# Minibinder mutations against a putative Pru ar allergen

Target, the putative major allergen Pru ar from Euphorbiaceae: MGVLTFEKEIKTAVPQATMFKVFVLESHTLIPKILPNISIEILEGNGGPGSIKKTSFTEGGDTKYIKTKVEALDKDNFTYSYTIIGGEPWSDNIEKVCYEIKILASPDGGSICKSSSKYYPKEGCQLDEEKIKTGAEKAFGMFKAIETHLLTNPDACN

Starting minibinder: SESPEEILRRIRRMIASTIEGIAMYIRKIRLYIEEIEEEAAKEGGGEKVRELLRELIATLIAFLIALIRQILKLIALIIEYIRRRRAQQ

Predicted starting complex, target first:
């Protein structure tokens, strides 16, 4: 079994600059204010390329985490690339996951978030597509919760 | 304590952010309508249409509550502005 590639496009009412601010530039301060069960810590670097981030998820007293390495960040073109390099027990079969994110402005003032992800299996392992799908659904749920918060709290990014 | 000028700046910022919030809400309604139309055109899409309608209704309710909250905050700031102006007199 080789590399699995997934592409997703999400249309959102949130403007391009706000999306990039919340999810990329100021995620470590803004996301925990919105979702208190999530924390984001910059372990190395300043948040730009080469930085290491740790995202922790707490549910029912149980805490899990992922570590990510920032590969590229372009504020002018609203692109962000990162690699998940460790954490989460469901990743026993996964060597790494590479994400490439681009946020496009919509004519009506909203935005379109395009993502591409590549899942690399560990040597001799097969990727579990059902676990990948479950993780993606959870990530989309977190996105929807943050989006809803921004819609109902217009002062959130001030 | 905050000067009347500082409170007035906060009022202006809050009005601007409220207008942007309304714009975002309108865009969200358009996105729901687009998705509902796409799903309604599919065979067997009726369950997804019902799900999207429930989400739309929930979004409408949440927005109305948030809008009322913003209006109450603006009223409170206007009252504080008037109080601070009177204290300077």
């Amino acid at each position: 079994m080789g590399v699995l590639t997934f592409e997703k496009e999400i249309k959102t009412a949130v403007p391009q600059a706000t999306m990039f601010k919340v999810f990329v530039l100021e995620s470590h301060t803004l996301i925990p204010k919105i979702l208190p069960n999530i924390s984001i810590e910059i372990l190395e670097g300043n948040g730009g390329p080469g930085s290491i981030k740790k995202t922790s998820f707490t549910e029912g007293g149980d805490t899990k985490y992922i570590k990510t390495k920032v590969e590229a960040l372009d504020k002018d073109n609203f692109t962000y690339s990162y690699t998940i390099i460790g954490g989460e027990p469901w990743s026993d079969n996964i060597e790494k996951v590479c994400y490439e994110i681009k946020i496009l402005a919509s004519p009506d003032g909203g935005s379109i978030c395009k993502s591409s992800s590549k899942y690399y299996p560990k040597e001799g392992c097969q990727l579990d597509e059902e676990k990948i799908k479950t993780g993606a659904e959870k990530a989309f749920g977190m996105f929807k919760a943050i989006e809803t918060h921004l819609l109902t709290n217009p002062d959130a990014c001030n | 304590s905050e000067s009347p000028e500082e409170i007035l700046r906060r009022i202006r910022r809050m009005i601007a952010s409220t207008i942007e919030g309304i714009a975002m809400y309108i865009r969200k309604i358009r996105l729901y309508i687009e998705e509902i139309e796409e799903e309604a055109a599919k065979e067997g899409g009726g369950e997804k249409v019902r799900e999207l309608l429930r989400e739309l209704i929930a979004t409408l309710i949440a927005f109305l509550i948030a809008l009322i909250r913003q209006i109450l905050k603006l009223i409170a700031l206007i009252i504080e502005y008037i109080r601070r102006r009177r204290a300077q007199q």

The site combines a target helix (Lys144 to Thr152), the loop after it (Asn153 to Asn158), and two stretches of strand and loop (Lys11 to Pro15 and Asp108 to Gly110). The 89-residue binder meets it with helices 1 and 2. All structures are model-generated, and the effects on binding are predicted from them, not measured.

## Step 1: M14H+R30Y

On binder helix 1, Met14 grazes target Asp155 and Arg30 grazes target Asp108. The M14H+R30Y variant is predicted to bind far less avidly than the starting design, which remains the running best.

His14 keeps the marginal contact, Tyr30 has no stable partner, and binder Glu55 loses its salt bridge to target Lys144. Removing a positive charge near Asp108 may hurt, but the two mutations cannot be separated here.

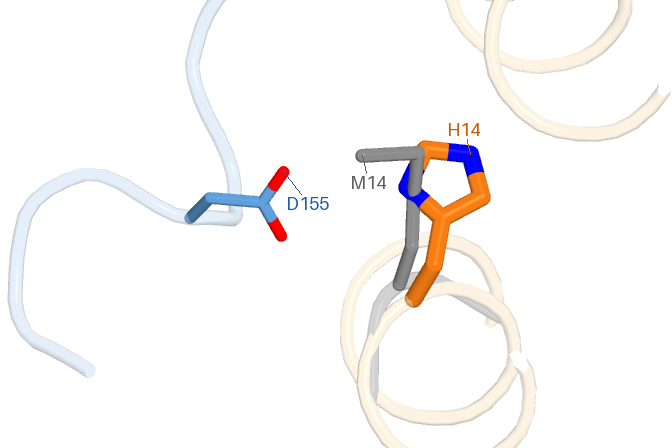
M14H beside target Asp155, with the old side chain gray, the new one orange and target residues blue. These views use one predicted model apiece and draw its polar contacts as dashes; a bond that most other predictions lack is treated as absent in the text.

## Step 2: I33L+Q70R

Binder Ile33, on helix 1, has no lasting target contact, while Gln70, on helix 2, rests on target Pro154 and hydrogen-bonds to Asp155. Under I33L+Q70R, predicted binding is better, and both mutations carry forward.

Leu33 stays off the target. Arg70 keeps the Pro154 packing and forms a salt bridge with Asp155. Binder Ser17 now also packs against Asp155, and binder Met24 against target Leu151 and Pro154. The new charge pair is a plausible cause, though Leu33 may contribute.

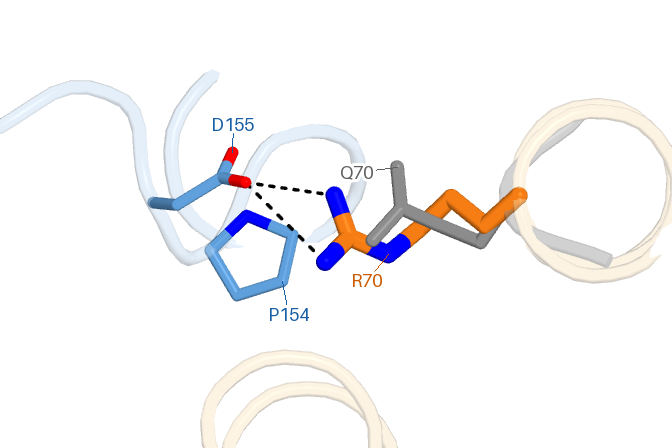
Q70R with target Pro154 and Asp155.

## Step 3: Y25N+A62L

Binder Tyr25, on helix 1, only brushes target Leu151, as Ala62 on helix 2 does target Thr152. Here Y25N+A62L raises predicted binding and becomes the running best.

Asn25 lies against Leu151 and hydrogen-bonds to its backbone, while Leu62 lightly touches target Thr148 and Thr152. Binder Met24 loses its packing with target Val14 and Leu151. A short amide probably suits the backbone at this helix end better than a bulky ring, although neither mutation is tested alone.

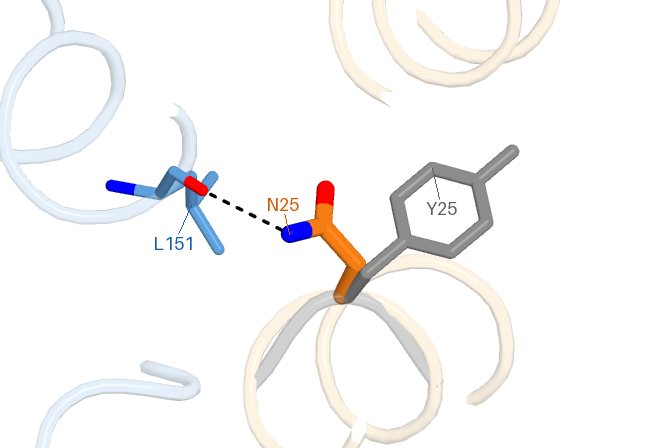
Y25N with target Leu151.

## Step 4: N25F+R30E

Binder Asn25 holds the backbone of target Leu151, and Arg30 now has a salt bridge to target Asp108. The N25F+R30E variant is expected to bind far less avidly than the running best and is dropped.

Neither new residue keeps a stable contact, and binder Ser17 comes off target Asp155. Phenylalanine has no side-chain hydrogen-bond donor, and glutamate may be repelled by Asp108, so either could be responsible.

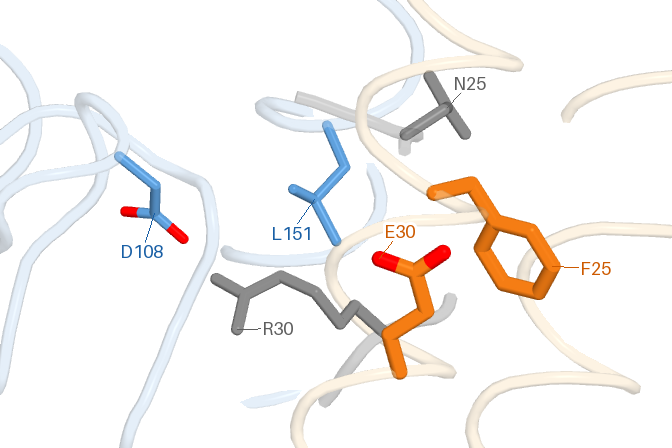
N25F+R30E with target Asp108 and Leu151.

## Step 5: R27N+E55Y

Binder Arg27, on helix 1, hydrogen-bonds to the backbone of target Ala13 and Asp108 and packs against both, along with Gly109 and Gly110. Binder Glu55, on helix 2, pairs with target Lys144. Under R27N+E55Y, modelled binding is far worse, so the running best stands.

The variant cannot be placed reliably on the target, leaving its contacts unknown. Asparagine is probably too short to replace arginine here, and tyrosine lacks the charge to pair with Lys144.

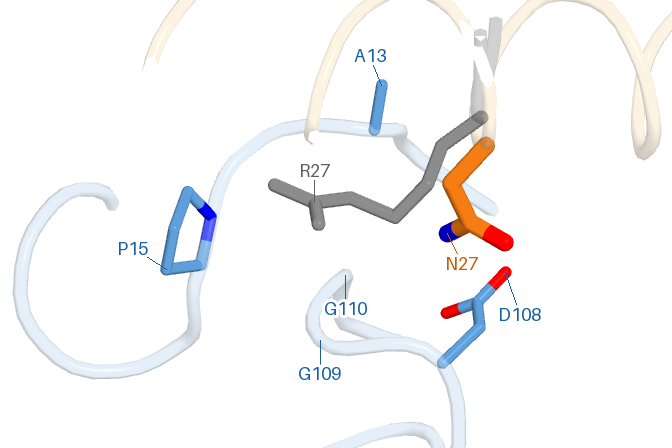
R27N laid onto the earlier design's pose, with target Ala13, Pro15 and Asp108 to Gly110.

## Step 6: M24F+A66Q

Binder Met24, on helix 1, lies against target Pro15 and Pro154, and Ala66, on helix 2, against target Thr152. Here M24F+A66Q sharply lowers predicted binding and is not kept.

No dependable binding orientation emerges. A rigid ring replaces a flexible chain and glutamine replaces a methyl side chain, so crowding at either position is plausible.

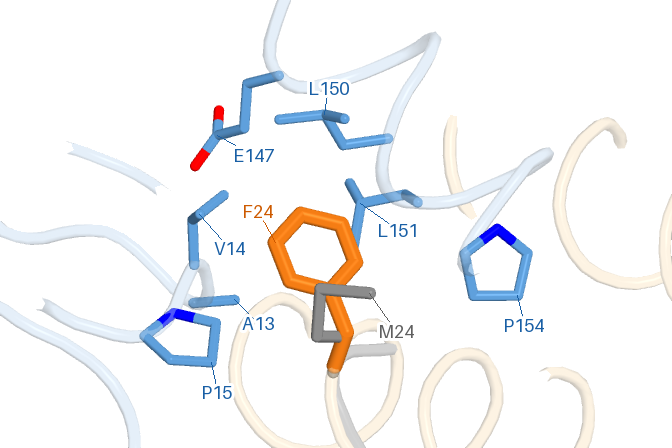
M24F overlaid on the earlier design's pose, with target residues including Pro15, Leu151 and Pro154.

## Step 7: M14H+L60I

In the running best, neither binder Met14 nor Leu60, on helix 2, touches the target consistently. The M14H+L60I variant is predicted to bind more avidly, and both mutations carry forward.

The new residues also stay clear of the target, and binder Arg30 loses its salt bridge to target Asp108. The contacts do not explain the gain. Since M14H also appears in step 1, R30Y becomes the likelier culprit there, though the surrounding sequence differs.

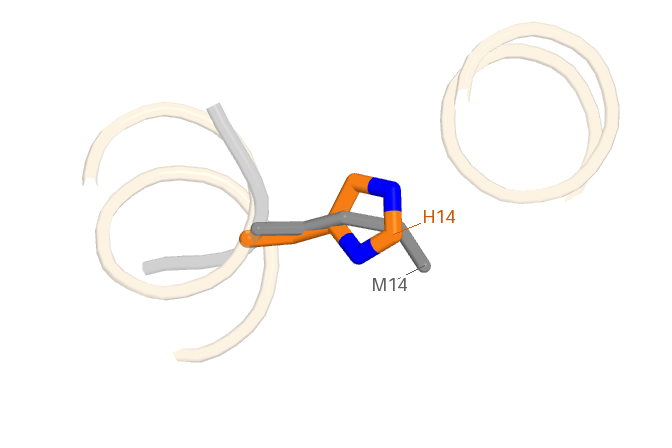
M14H, with no target residue close enough to draw.

## Step 8: S17D+K28S

On binder helix 1, Ser17 touches target Asp155, while Lys28 packs against target Glu147 and Leu151 and forms a salt bridge with the former. Under S17D+K28S, predicted binding is about the same, and the running best is retained.

Asp17 hydrogen-bonds to target Asn158 but sits against the like-charged Asp155. Ser28 keeps only the Leu151 contact. Elsewhere, binder Arg30 regains its bridge to target Asp108, and binder Tyr32 hydrogen-bonds to target Lys144 as binder Glu55 lets go of it. The gains and losses seem to cancel.

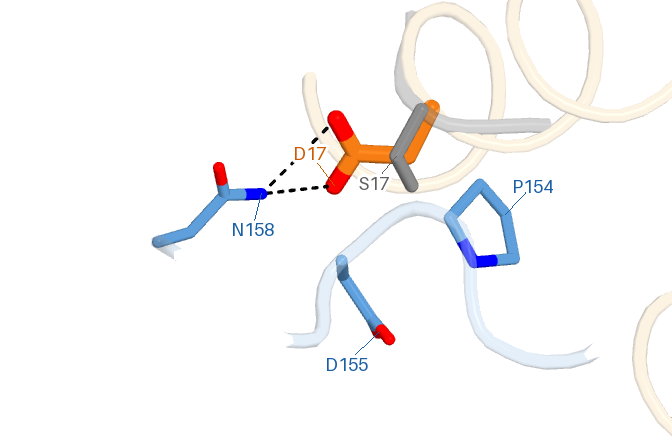
S17D with target Pro154, Asp155 and Asn158.

## Step 9: K28Y+R70M

Binder Lys28 and Arg70 form salt bridges with target Glu147 and Asp155, respectively. Here K28Y+R70M greatly lowers computed binding and is set aside.

The variant's position on the target is uncertain. Both charge pairs are removed, but step 8 tolerates serine at position 28, so the bulk of tyrosine or the loss of Arg70 seems a better explanation than the missing lysine alone.

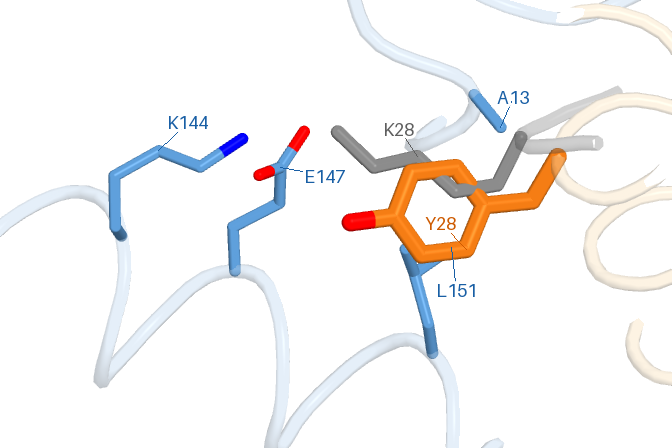
K28Y with target Ala13, Lys144, Glu147 and Leu151.

## Step 10: K28Y+A66Y

Binder Lys28 lies along target Glu147 and Leu151, and binder Ala66 meets Thr152 of the same target helix. The K28Y+A66Y variant is expected to bind far less avidly than the running best and is discarded.

The model gives no trustworthy arrangement of the complex. There may be too little room for aromatic rings against this helix. That reading agrees with steps 6 and 9 without isolating either position.

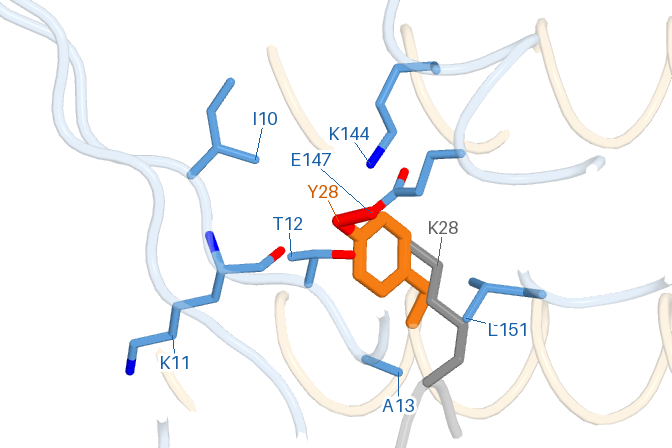
K28Y with target Ile10 to Ala13, Lys144, Glu147 and Leu151.

## Step 11: E20D+L31Y

On binder helix 1, Glu20 just reaches target Pro15, and Leu31 rests on target strand residues Lys11 and Thr12. Under E20D+L31Y, predicted binding is far worse, and neither mutation is kept.

The placement is too uncertain to assign contacts. Tyrosine may fit the strand poorly, while aspartate shortens the side chain and generally favors a helix less than glutamate does.

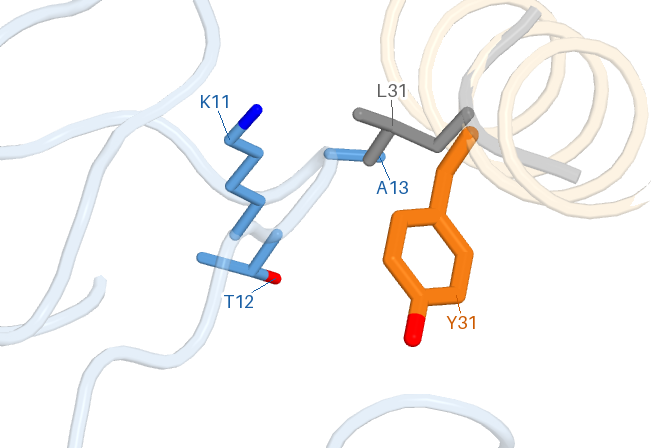
L31Y superposed on the earlier design's pose, with target Lys11, Thr12 and Ala13.

## Step 12: A41E+I60L

Binder Ala41, on helix 1, and Ile60 have no regular partner on the target. Here A41E+I60L keeps predicted binding roughly steady, so the running best is unchanged.

Neither replacement engages the target, though binder Met24 regains its packing with target Val14. Restoring Leu60 with little effect suggests that this position accepts either isomer, unless Glu41 masks a difference.

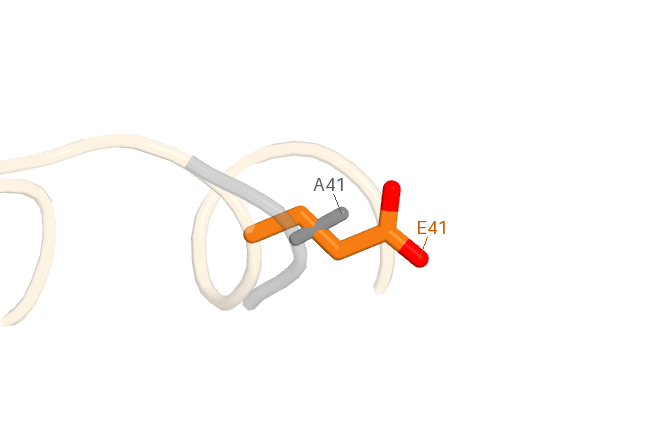
A41E, with no target residue near enough to show.

## Step 13: E55V+L62I

On binder helix 2, Glu55 pairs with target Lys144, and Leu62 skims target Thr148 and Thr152. The E55V+L62I variant is predicted to bind less avidly than the running best and is dropped.

Val55 makes no lasting contact, Ile62 grazes only Thr152, and binder Lys28 now lies near the like-charged Lys144. Step 8 loses the same bridge without a net cost but retains the glutamate, so the problem may be uncompensated positive charge. The two β-branched side chains could also weaken the helix.

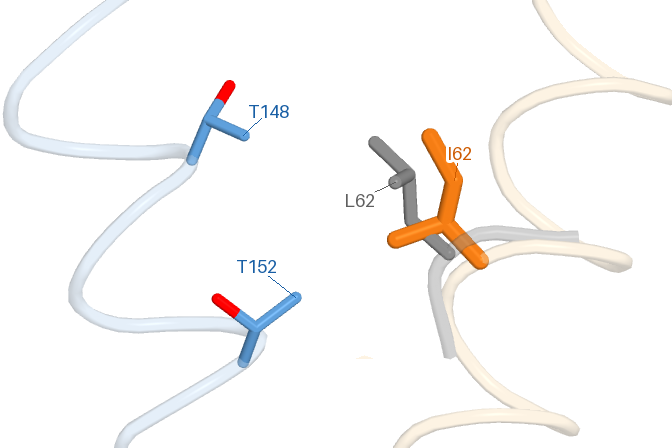
L62I with target Thr148 and Thr152.

## Step 14: E20S+M24S

Binder Glu20 sits at the edge of target Pro15, and binder Met24 contacts both Pro15 and Pro154. Under E20S+M24S, modelled binding is far worse, and the running best stays.

No well-defined complex results. Serine is probably too small and polar to cover the proline rings, and two serines may also destabilize helix 1.

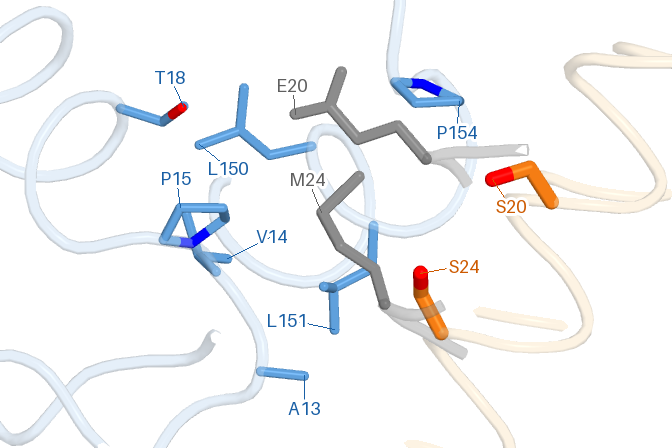
E20S+M24S laid onto the earlier design's pose, with target residues including Val14, Pro15 and Pro154.

## Step 15: R27K+E55Y

Binder Arg27 links the backbones of target Ala13 and Asp108, and binder Glu55 pairs with target Lys144. Here R27K+E55Y lowers predicted binding steeply and is not adopted.

The variant has no reliable position on the target. Lysine keeps the charge but lacks arginine's flat, multi-donor guanidinium group, which may be what this backbone needs. However, E55Y accompanies both replacements of Arg27 and could account for both losses.

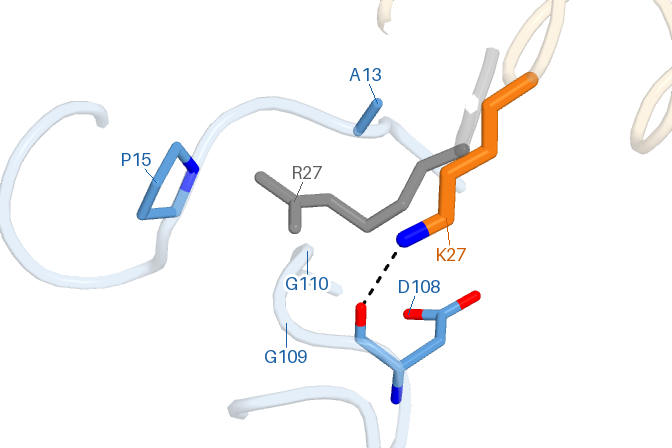
R27K with target Ala13, Pro15 and Asp108 to Gly110.

## Final design: M14H+Y25N+I33L+L60I+A62L+Q70R

The overall best combines steps 2, 3 and 7. It has a confidently modelled interface and is predicted to bind far better than the starting design.

Final sequence: SESPEEILRRIRRHIASTIEGIAMNIRKIRLYLEEIEEEAAKEGGGEKVRELLRELIATIILFLIALIRRILKLIALIIEYIRRRRAQQ

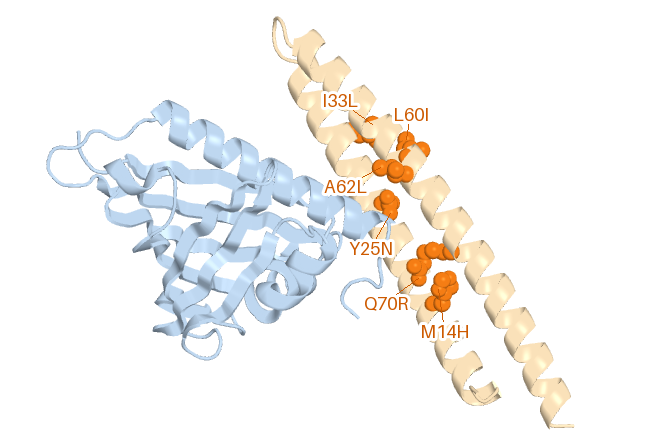
The whole final complex, with the target pale blue, the binder pale orange and side chains that differ from the start as orange spheres.

## What the target wants from a binder

On binder helix 1, the predictions favor a flexible hydrophobic Met24 against target Pro15 and Pro154, a short hydrogen-bonding Asn25 at the backbone of target Leu151, a long Arg27 reaching the backbone of target Ala13 and Asp108, and an aliphatic Leu31 on target Lys11 and Thr12. On helix 2, they favor a small Ala66 against target Thr152, whose backbone also hydrogen-bonds to binder Arg69, and a positive Arg70 at target Asp155.

Binder Lys28 and Glu55 complement target Glu147 and Lys144, although their salt bridges appear replaceable when other polar contacts form.

The predictions disfavor variants with aromatic rings at binder positions 24, 25, 28, 30, 31 or 55, larger residues at 66, serine at 24, valine at 55, or no arginine at 27, 30 or 70. Because the mutations come in pairs, each single-position preference remains an inference.